A lone tyrosine is the only aromatic residue in this site on an SDR family NAD(P)-dependent oxidoreductase from Pseudomonadota. It lies at one end of a surface where helices rich in acidic side chains flank a short, mostly nonpolar strand.

Target sequence: MNNIYESRDVFVSGGSRGLGSNLVKQLLARGVNRLYVTARRLRSLDELVELGEGKVIPLCMELTDIESIKAAVYEAKSASIVINNAGDLHFGNVLTMQMEEIKHDMMVNHFGTLQVIRAFYPYIKHLNSPRIVNVLSIVSLASKAGIGGYATSKAAAFSATQAIRGTLSKEGVKVHAAFPGGMDTDMLAPVTSEDKDDPAVIAEEILDQVANDVLDIYPGHGKGVGALWKTDPRQLERQFTGA

The starting design is a helical minibinder of 66 residues: MPKPLTPKQRREAVVHNFRGIYYHYADGEMPKEDFERLKQQLIDTFGEDFKRAYEADPELRALVDG

In silico complex, binder last:
Amino acid sequence: MNNIYESRDVFVSGGSRGLGSNLVKQLLARGVNRLYVTARRLRSLDELVELGEGKVIPLCMELTDIESIKAAVYEAKSASIVINNAGDLHFGNVLTMQMEEIKHDMMVNHFGTLQVIRAFYPYIKHLNSPRIVNVLSIVSLASKAGIGGYATSKAAAFSATQAIRGTLSKEGVKVHAAFPGGMDTDMLAPVTSEDKDDPAVIAEEILDQVANDVLDIYPGHGKGVGALWKTDPRQLERQFTGA
Amino acid sequence: MPKPLTPKQRREAVVHNFRGIYYHYADGEMPKEDFERLKQQLIDTFGEDFKRAYEADPELRALVDG
């Protein structure tokens, strides 16, 4: 398969740890020309900047701040591959948790992602072989109690991904969605499940499947979830919620 | 443990971030009040790295002061 990443300018949101940092490392190994990486706290990117030897450009971006998004995207406008990985998660019962936490997850995971894509749109549609990759979640497909606000935001982002793909396919932009399960990362540190995936393996699988033109990607434990969702979405819901 | 960034790497990081807000503003896409707010947020975020870069880099001074 062709190395679609070689000599490309690439944008990765939320690159400081977990899946994001592993995506950046994989992209560097695949010979990107320039790699724009965002974080809320720029010093969290120091290791990647050092590793990149001039290829990694750290940008401060807040997904809840539209002008911050536009400024970061303006600097990164040469990126022909845009990977939306940044996210946030609040635990809680959707019937009793603070509404502001539910709104925050929606603002970051859905609206923030959409605003990044909207900011890239005037630039990316004119680039050669452009790609957008939205890192969603298996909970885009079926919710889990205890993270229902997060799951709601990821379901909304999946629906938006489909709409964006419909429009952008007519303009030569491929739009991918990835549905990883739980990973051994700081975001899921309170989760003690044995089913956590290795984010280095998940990053590799996502980038390989993007290169193979797979539009909806179910990496690692997401494979089983994706398969069940396609055949028995009610059973998947029962497994995730206990209902 | 990761190695500390060199002074050059830190200056480049500062300059890239200020270019983003300046040119977005200069193209007429950002209100002046948001430009000043984001500028101050970046100054605060970079702290001493900003001060050193500002003293060393005429481009950064132009992006900040212009």

The binder's first helix crosses the target strand at Ile57 to Cys60 and reaches that tyrosine, Tyr74. Its opening loop lies near target Glu50, and its second helix faces target Leu42, Asp65 and Glu67. All structures and outcomes here are computed predictions, and real binding may differ. Each candidate is made from the best design so far, called the template.

## Candidate 1: Gln41Arg

Gln41, in the binder's second helix, only grazes target Asp65. If it becomes arginine, the template is predicted to be outperformed as a binder.

Arg41 forms a salt bridge with Asp65, and binder His24 gains contact with target Ala71. A longer, positively charged side chain probably suits the acidic partner better than a neutral amide does. The change is carried forward.

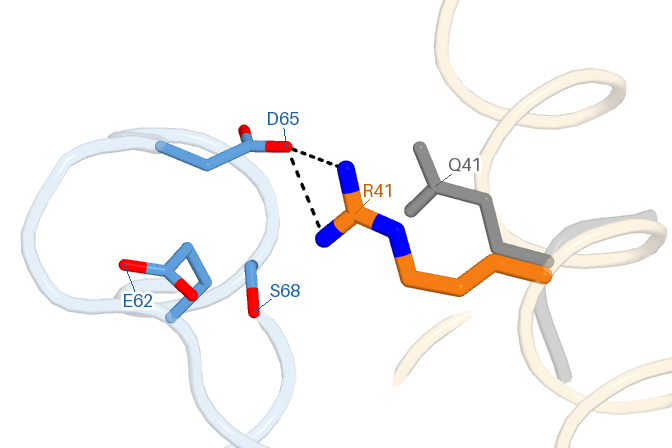
Gln41Arg near target Glu62, Asp65 and Ser68, with the old side chain in gray, the new one in orange and target residues in blue. Here and below, any dashes link polar atoms that lie close in one sampled model; some don't hold up in repeat predictions, and the text doesn't count them.

## Candidate 2: Gln9Tyr

Early in the binder's first helix, Gln9 makes only marginal contact with target Val49 and Glu50. With Gln9Tyr in place, predicted binding rises sharply.

The ring lies against target Val49, Glu50, Glu53 and Gly54. Binder Lys3 leaves Glu50, while binder Thr6 gains hydrogen bonds to it through both backbone and side chain. The broad ring likely covers surface that glutamine leaves open and helps seat the neighboring loop. Tyr9 joins Arg41 in the template.

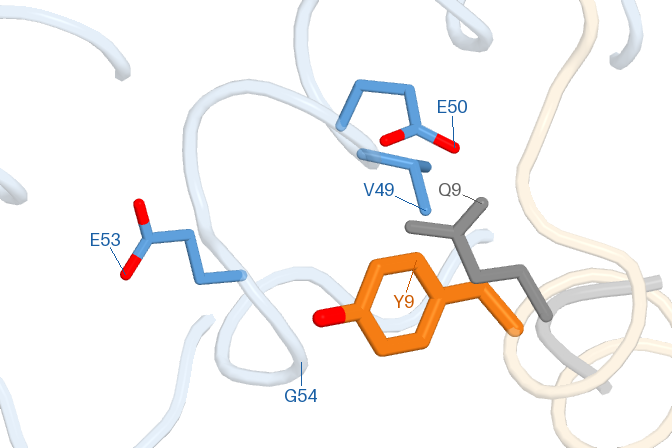
Gln9Tyr with target Val49, Glu50, Glu53 and Gly54.

## Candidate 3: Asn17Thr

Asn17, midway along the binder's first helix, hydrogen bonds to the backbone of target Pro58 and Cys60 and rests against Leu59. The Asn17Thr variant is expected to associate much less readily than the template.

No reliable bound arrangement emerges. An asparagine amide can donate and accept hydrogen bonds at once, which suits an exposed strand edge, and threonine's shorter side chain probably cannot span the same backbone groups. Asn17 stays.

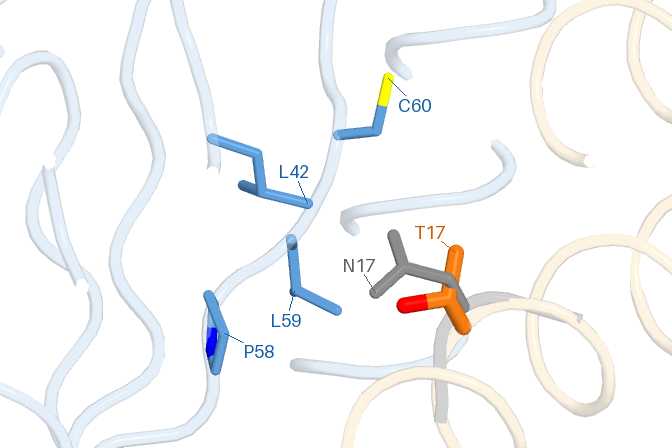
Asn17Thr, overlaid on the template's pose, with target Leu42, Pro58, Leu59 and Cys60.

## Candidate 4: Tyr9His/Arg10Gln/Tyr23Val

All three positions lie in the binder's first helix. Tyr9 covers the patch around target Val49, Arg10 pairs with target Asp46 despite the nearby positive charge of target Arg43, and Tyr23 touches target Tyr74. With these changes, the binder is predicted to rank far below the template.

His9 keeps the patch and adds hydrogen bonds to target Glu50 and the Gly54 backbone, and Val23 still meets Tyr74, but Gln10 finds no lasting partner. Binder Arg41 gains a salt bridge to target Glu62, while binder Thr6 and His24 each lose a hydrogen bond. Losing the Asp46 salt bridge is a plausible cost, although no single change can be blamed. None is kept.

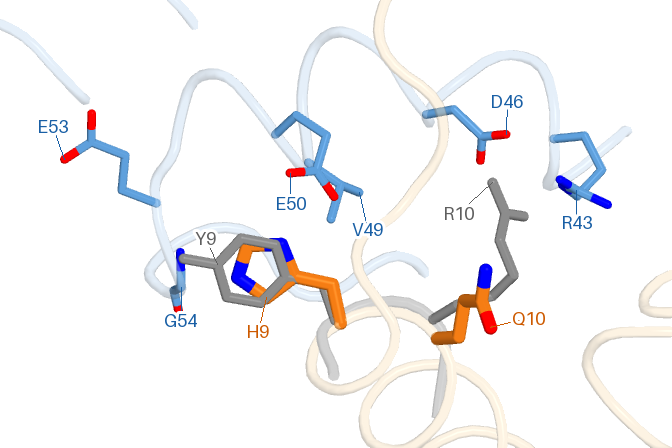
Tyr9His and Arg10Gln with target Arg43, Asp46, Val49, Glu50, Glu53 and Gly54.

## Candidate 5: His16Phe

His16, in the binder's first helix, sits against target Ile57 and Glu75 and hydrogen bonds to the latter. The His16Phe variant is predicted to lose a great deal of affinity.

Its position on the target is uncertain. Phenylalanine preserves a flat ring but offers the carboxylate no hydrogen bond, which suggests that histidine's polar nitrogens matter here. The template keeps His16.

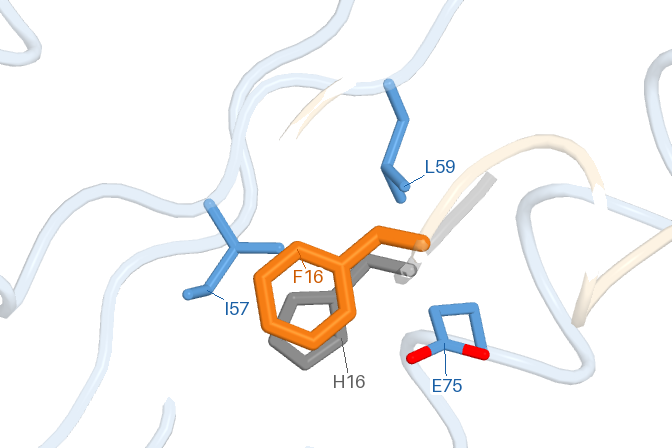
His16Phe with target Ile57, Leu59 and Glu75.

## Candidate 6: His24Leu

Late in the binder's first helix, His24 hydrogen bonds to target Glu67 and touches Lys70, Ala71 and Tyr74. If leucine takes its place, the template is expected to remain the better binder by a wide margin.

Leu24 keeps the packing without the hydrogen bond. Binder Asp27 loses its hold on target Tyr74 and binder Thr6 loses a bond to target Glu50, although binder Tyr9 and Glu29 gain hydrogen bonds. The missing Glu67 bond may contribute, but branched leucine may also disturb the fit around Tyr74. The change is dropped.

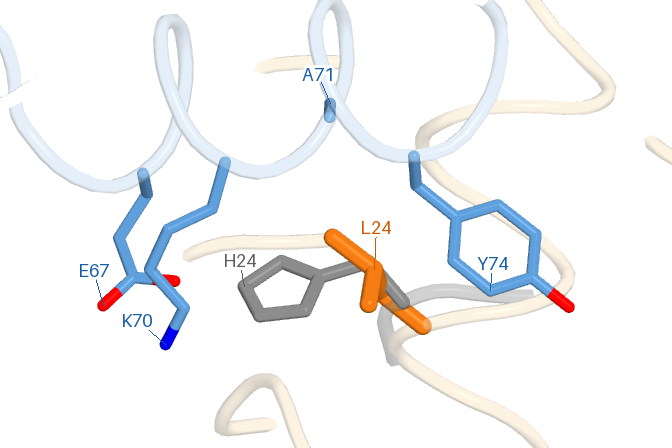
His24Leu with target Glu67, Lys70, Ala71 and Tyr74.

## Candidate 7: Ala13Ile

Ala13 points from the binder's first helix onto target Pro58. With isoleucine in place, modelled binding falls steeply.

Ile13 still touches Pro58, but binder Thr6 and Tyr9 lose their contacts with target Glu50. Where a helix passes close to its partner, extra bulk can act as a wedge, and that may be what loosens these neighbors. Ala13 is retained.

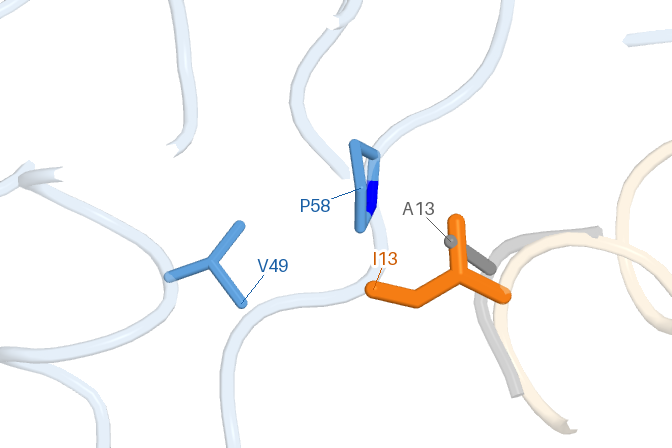
Ala13Ile with target Val49 and Pro58.

## Candidate 8: Arg19Lys

In the template, Arg19 of the first helix forms a salt bridge with target Glu75. The lysine variant is predicted to associate far less readily.

Lys19 scarcely reaches Glu75, and binder Leu5 and Thr6 lose contact with target Glu50. Charge alone seems insufficient without arginine's reach and broad hydrogen bonding group. The local contacts do not explain the distant losses in the loop. Arg19 stays.

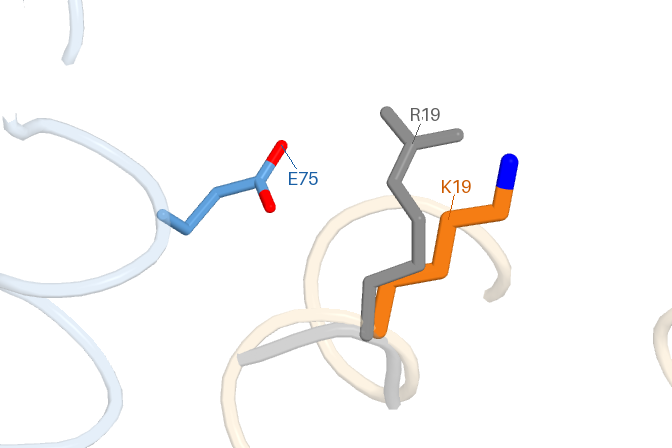
Arg19Lys with target Glu75.

## Candidate 9: Asn17Ser

This change puts a small hydroxyl side chain where binder Asn17 bonds to the backbone of target Pro58 and Cys60. With Asn17Ser, the binder is expected to rank far below the template.

The variant cannot be placed on the target with confidence. Serine lacks threonine's branch yet fares similarly, so the likelier cause in both cases is loss of the amide and its reach. The template is unchanged.

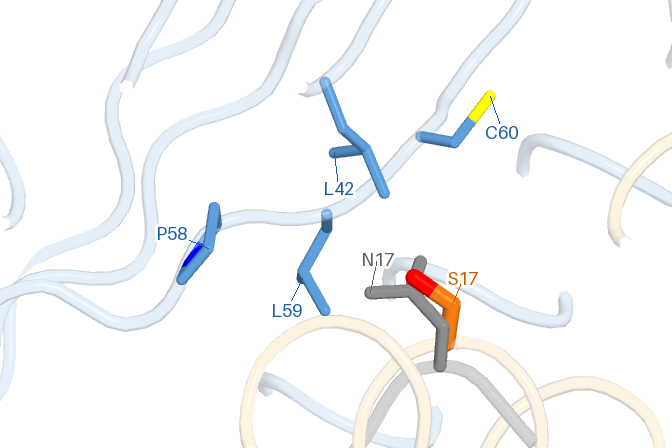
Asn17Ser with target Leu42, Pro58, Leu59 and Cys60.

## Candidate 10: Leu5His

Leu5, in the binder's opening loop, nestles against target Asp46, Val49 and Glu50. The Leu5His variant is predicted to lose affinity.

His5 touches only Asp46. Even acidic residues have nonpolar stems, and leucine probably fits these and the valine better than a flat, polar ring can. Leu5 is kept.

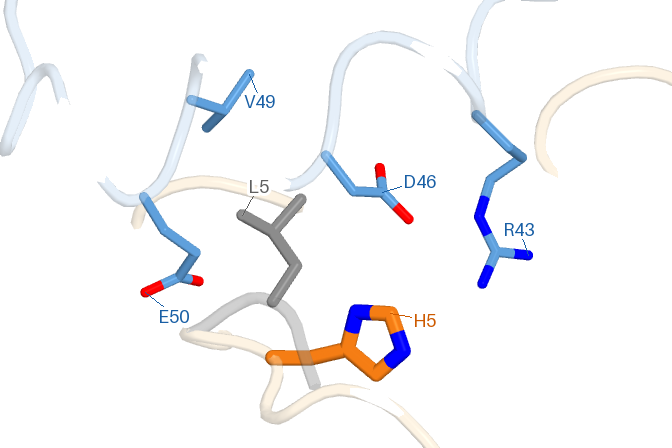
Leu5His with target Arg43, Asp46, Val49 and Glu50.

## Candidate 11: Leu5Ala/Ala13Tyr/Asp49Pro

Binder Leu5 lies against the target helix around Val49, binder Ala13 meets target Pro58, and Asp49 in the binder's third helix pairs with target Arg43. If all three changes go ahead, the template is predicted to be much the better binder.

No dependable complex is found. Alanine removes packing surface, tyrosine may crowd the strand, and proline removes a charge and can distort a helix. Their effects cannot be separated, and all are discarded.

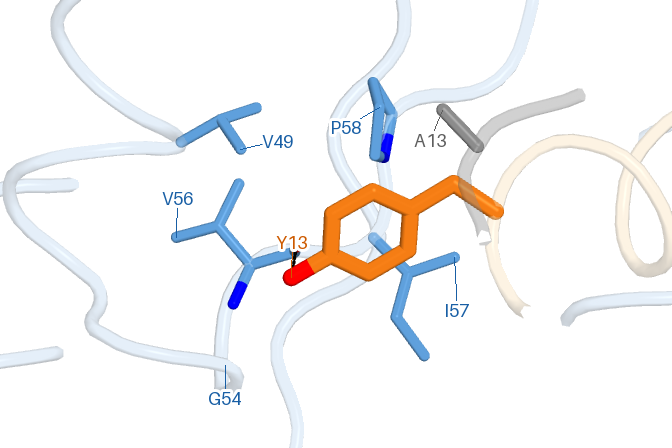
Ala13Tyr with target Val49, Gly54, Val56, Ile57 and Pro58.

## Candidate 12: His24Ala/Thr45Asp/Phe46Gln

Binder His24 bonds to target Glu67 and touches Lys70, Ala71 and Tyr74, while Thr45 and Phe46 in the binder's second helix rest on target Leu42. With the three changes in place, computed binding rises.

Ala24 touches only Tyr74, and Asp45 and Gln46 both make backbone hydrogen bonds to target Arg43. Binder Asn17 now reaches target Leu42 and the backbone of binder Glu29 bonds to target Lys70, while binder Ile21 leaves target Ala71.

The Glu67 hydrogen bond thus appears dispensable in this setting, where, unlike with Leu24, binder Asp27 keeps its hold on Tyr74. The new bonds to Arg43 may help, but the credit belongs to the set. All three changes enter the template.

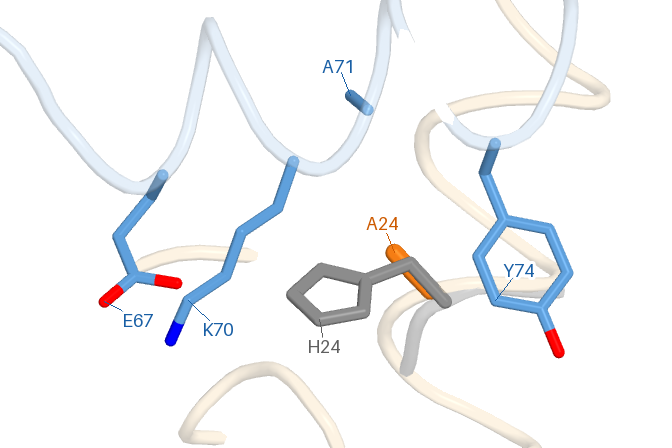
His24Ala with target Glu67, Lys70, Ala71 and Tyr74.

## Candidate 13: Arg19His/Asp34Arg/Gln46Trp

Binder Arg19 pairs with target Glu75. In the second helix, Asp34 lies against the similarly charged target Glu67, and the Gln46 backbone bonds to target Arg43. This variant is expected to associate much less readily than the template.

Arg34 forms salt bridges with target Asp65 and Glu67, but binder Arg37 loses its own bridge to Asp65. His19 holds Glu75 by a hydrogen bond in place of a salt bridge, and Trp46 trades the Arg43 bond for contact with target Leu42. Binder Arg10 and Leu38 also lose packing. Together these losses may outweigh the improved charge match at position 34, which is not tested alone. The set is dropped.

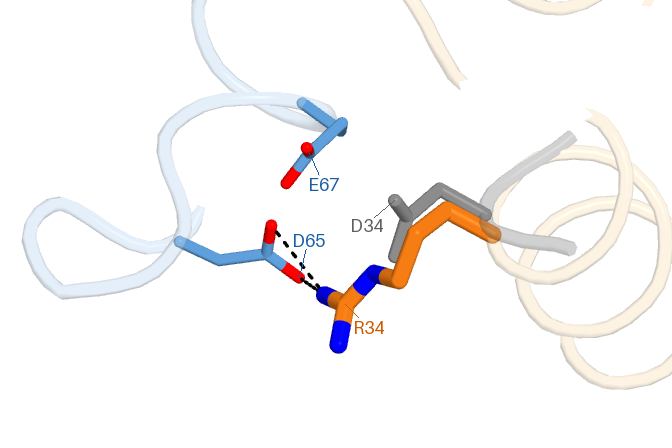
Asp34Arg with target Asp65 and Glu67.

## Candidate 14: His16Met/Asn17Phe/Arg41Lys

Binder His16 bonds to target Glu75, Asn17 to the target strand's backbone, and Arg41 to target Asp65. With these three replaced, the binder is predicted to rank far below the template.

Its docking is unresolved. Neither methionine nor phenylalanine can reproduce the old hydrogen bonds, an explanation consistent with the single changes at positions 16 and 17. The part played by Lys41 is unknown. Nothing is carried forward.

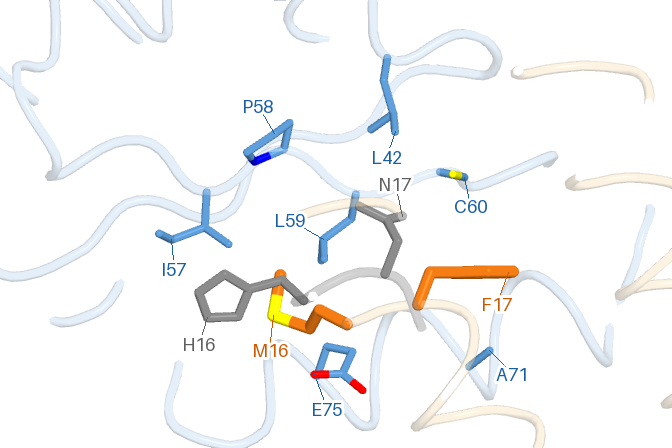
His16Met and Asn17Phe with target Leu42, Ile57 to Cys60, Ala71 and Glu75.

## Candidate 15: Leu5Tyr/His16Lys/Tyr23Leu

These binder positions span the interface, with Leu5 at target Asp46, Val49 and Glu50, His16 at target Ile57 and Glu75, and Tyr23 at target Tyr74. The variant is expected to lose much of the template's affinity.

There is no trustworthy bound structure to interpret. Lysine could in principle pair with Glu75, but it may lack the shape histidine supplies, and either of the other changes could contribute. The template stands.

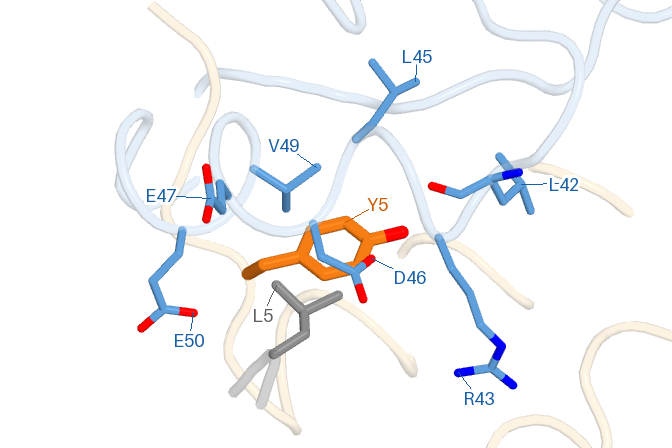
Leu5Tyr, overlaid on the template's pose, with nearby target residues including Asp46, Glu47, Val49 and Glu50.

## Candidate 16: Gln46Tyr

Gln46, at the end of the binder's second helix, bonds through its backbone to target Arg43. If it becomes tyrosine, the template is predicted to remain the better binder.

Tyr46 lies against target Leu42 and Arg43, but the backbone bonds from binder positions 45 and 46 both disappear. Phenylalanine and tryptophan here also touch Leu42 without bonding to Arg43, so an aromatic ring may hold this helix end in a less favorable position. Gln46 stays.

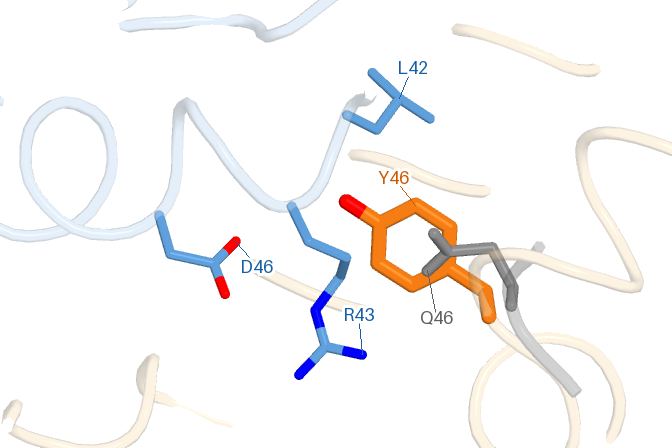
Gln46Tyr with target Leu42, Arg43 and Asp46.

## What the target favors

The best design overall is candidate 12, which carries Gln9Tyr/His24Ala/Gln41Arg/Thr45Asp/Phe46Gln relative to the start. It is predicted to bind far better than the starting design, and its interface is modelled with confidence.

Final sequence: MPKPLTPKYRREAVVHNFRGIYYAYADGEMPKEDFERLKQRLIDDQGEDFKRAYEADPELRALVDG

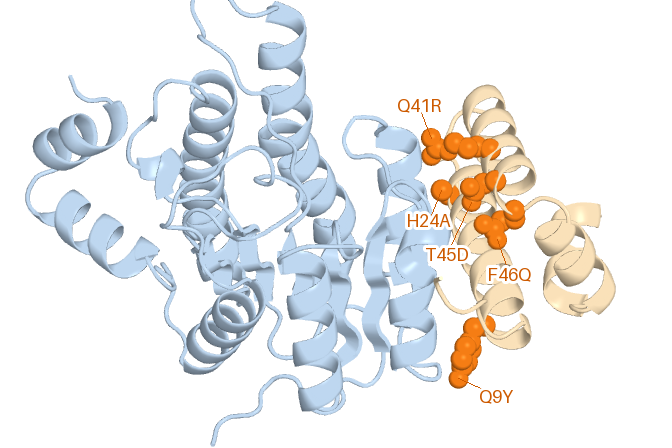
The final complex, with the target in pale blue, the binder in pale orange and side chains that differ from the start as orange spheres.

The predictions favor a binder whose first helix carries precisely matched polar groups: Asn17 for the target strand's backbone, and His16 and Arg19 for target Glu75. They also favor a small residue at binder position 13 over target Pro58, with leucine at 5 and tyrosine at 9 covering the surface around target Val49 and Glu50. Arginine at 41 suits target Asp65, and arginine at 10 may serve similarly at target Asp46. Binder Ala24, Asp45 and Gln46 are favored as a group, with the last two presenting backbone to target Arg43.

The predictions disfavor bulk at binder position 13, histidine at 5, leucine at 24 and probably any aromatic ring at 46. They also warn against seemingly conservative replacements at 16, 17 and 19, where keeping only the ring, the polarity or the charge does not preserve the modelled binding.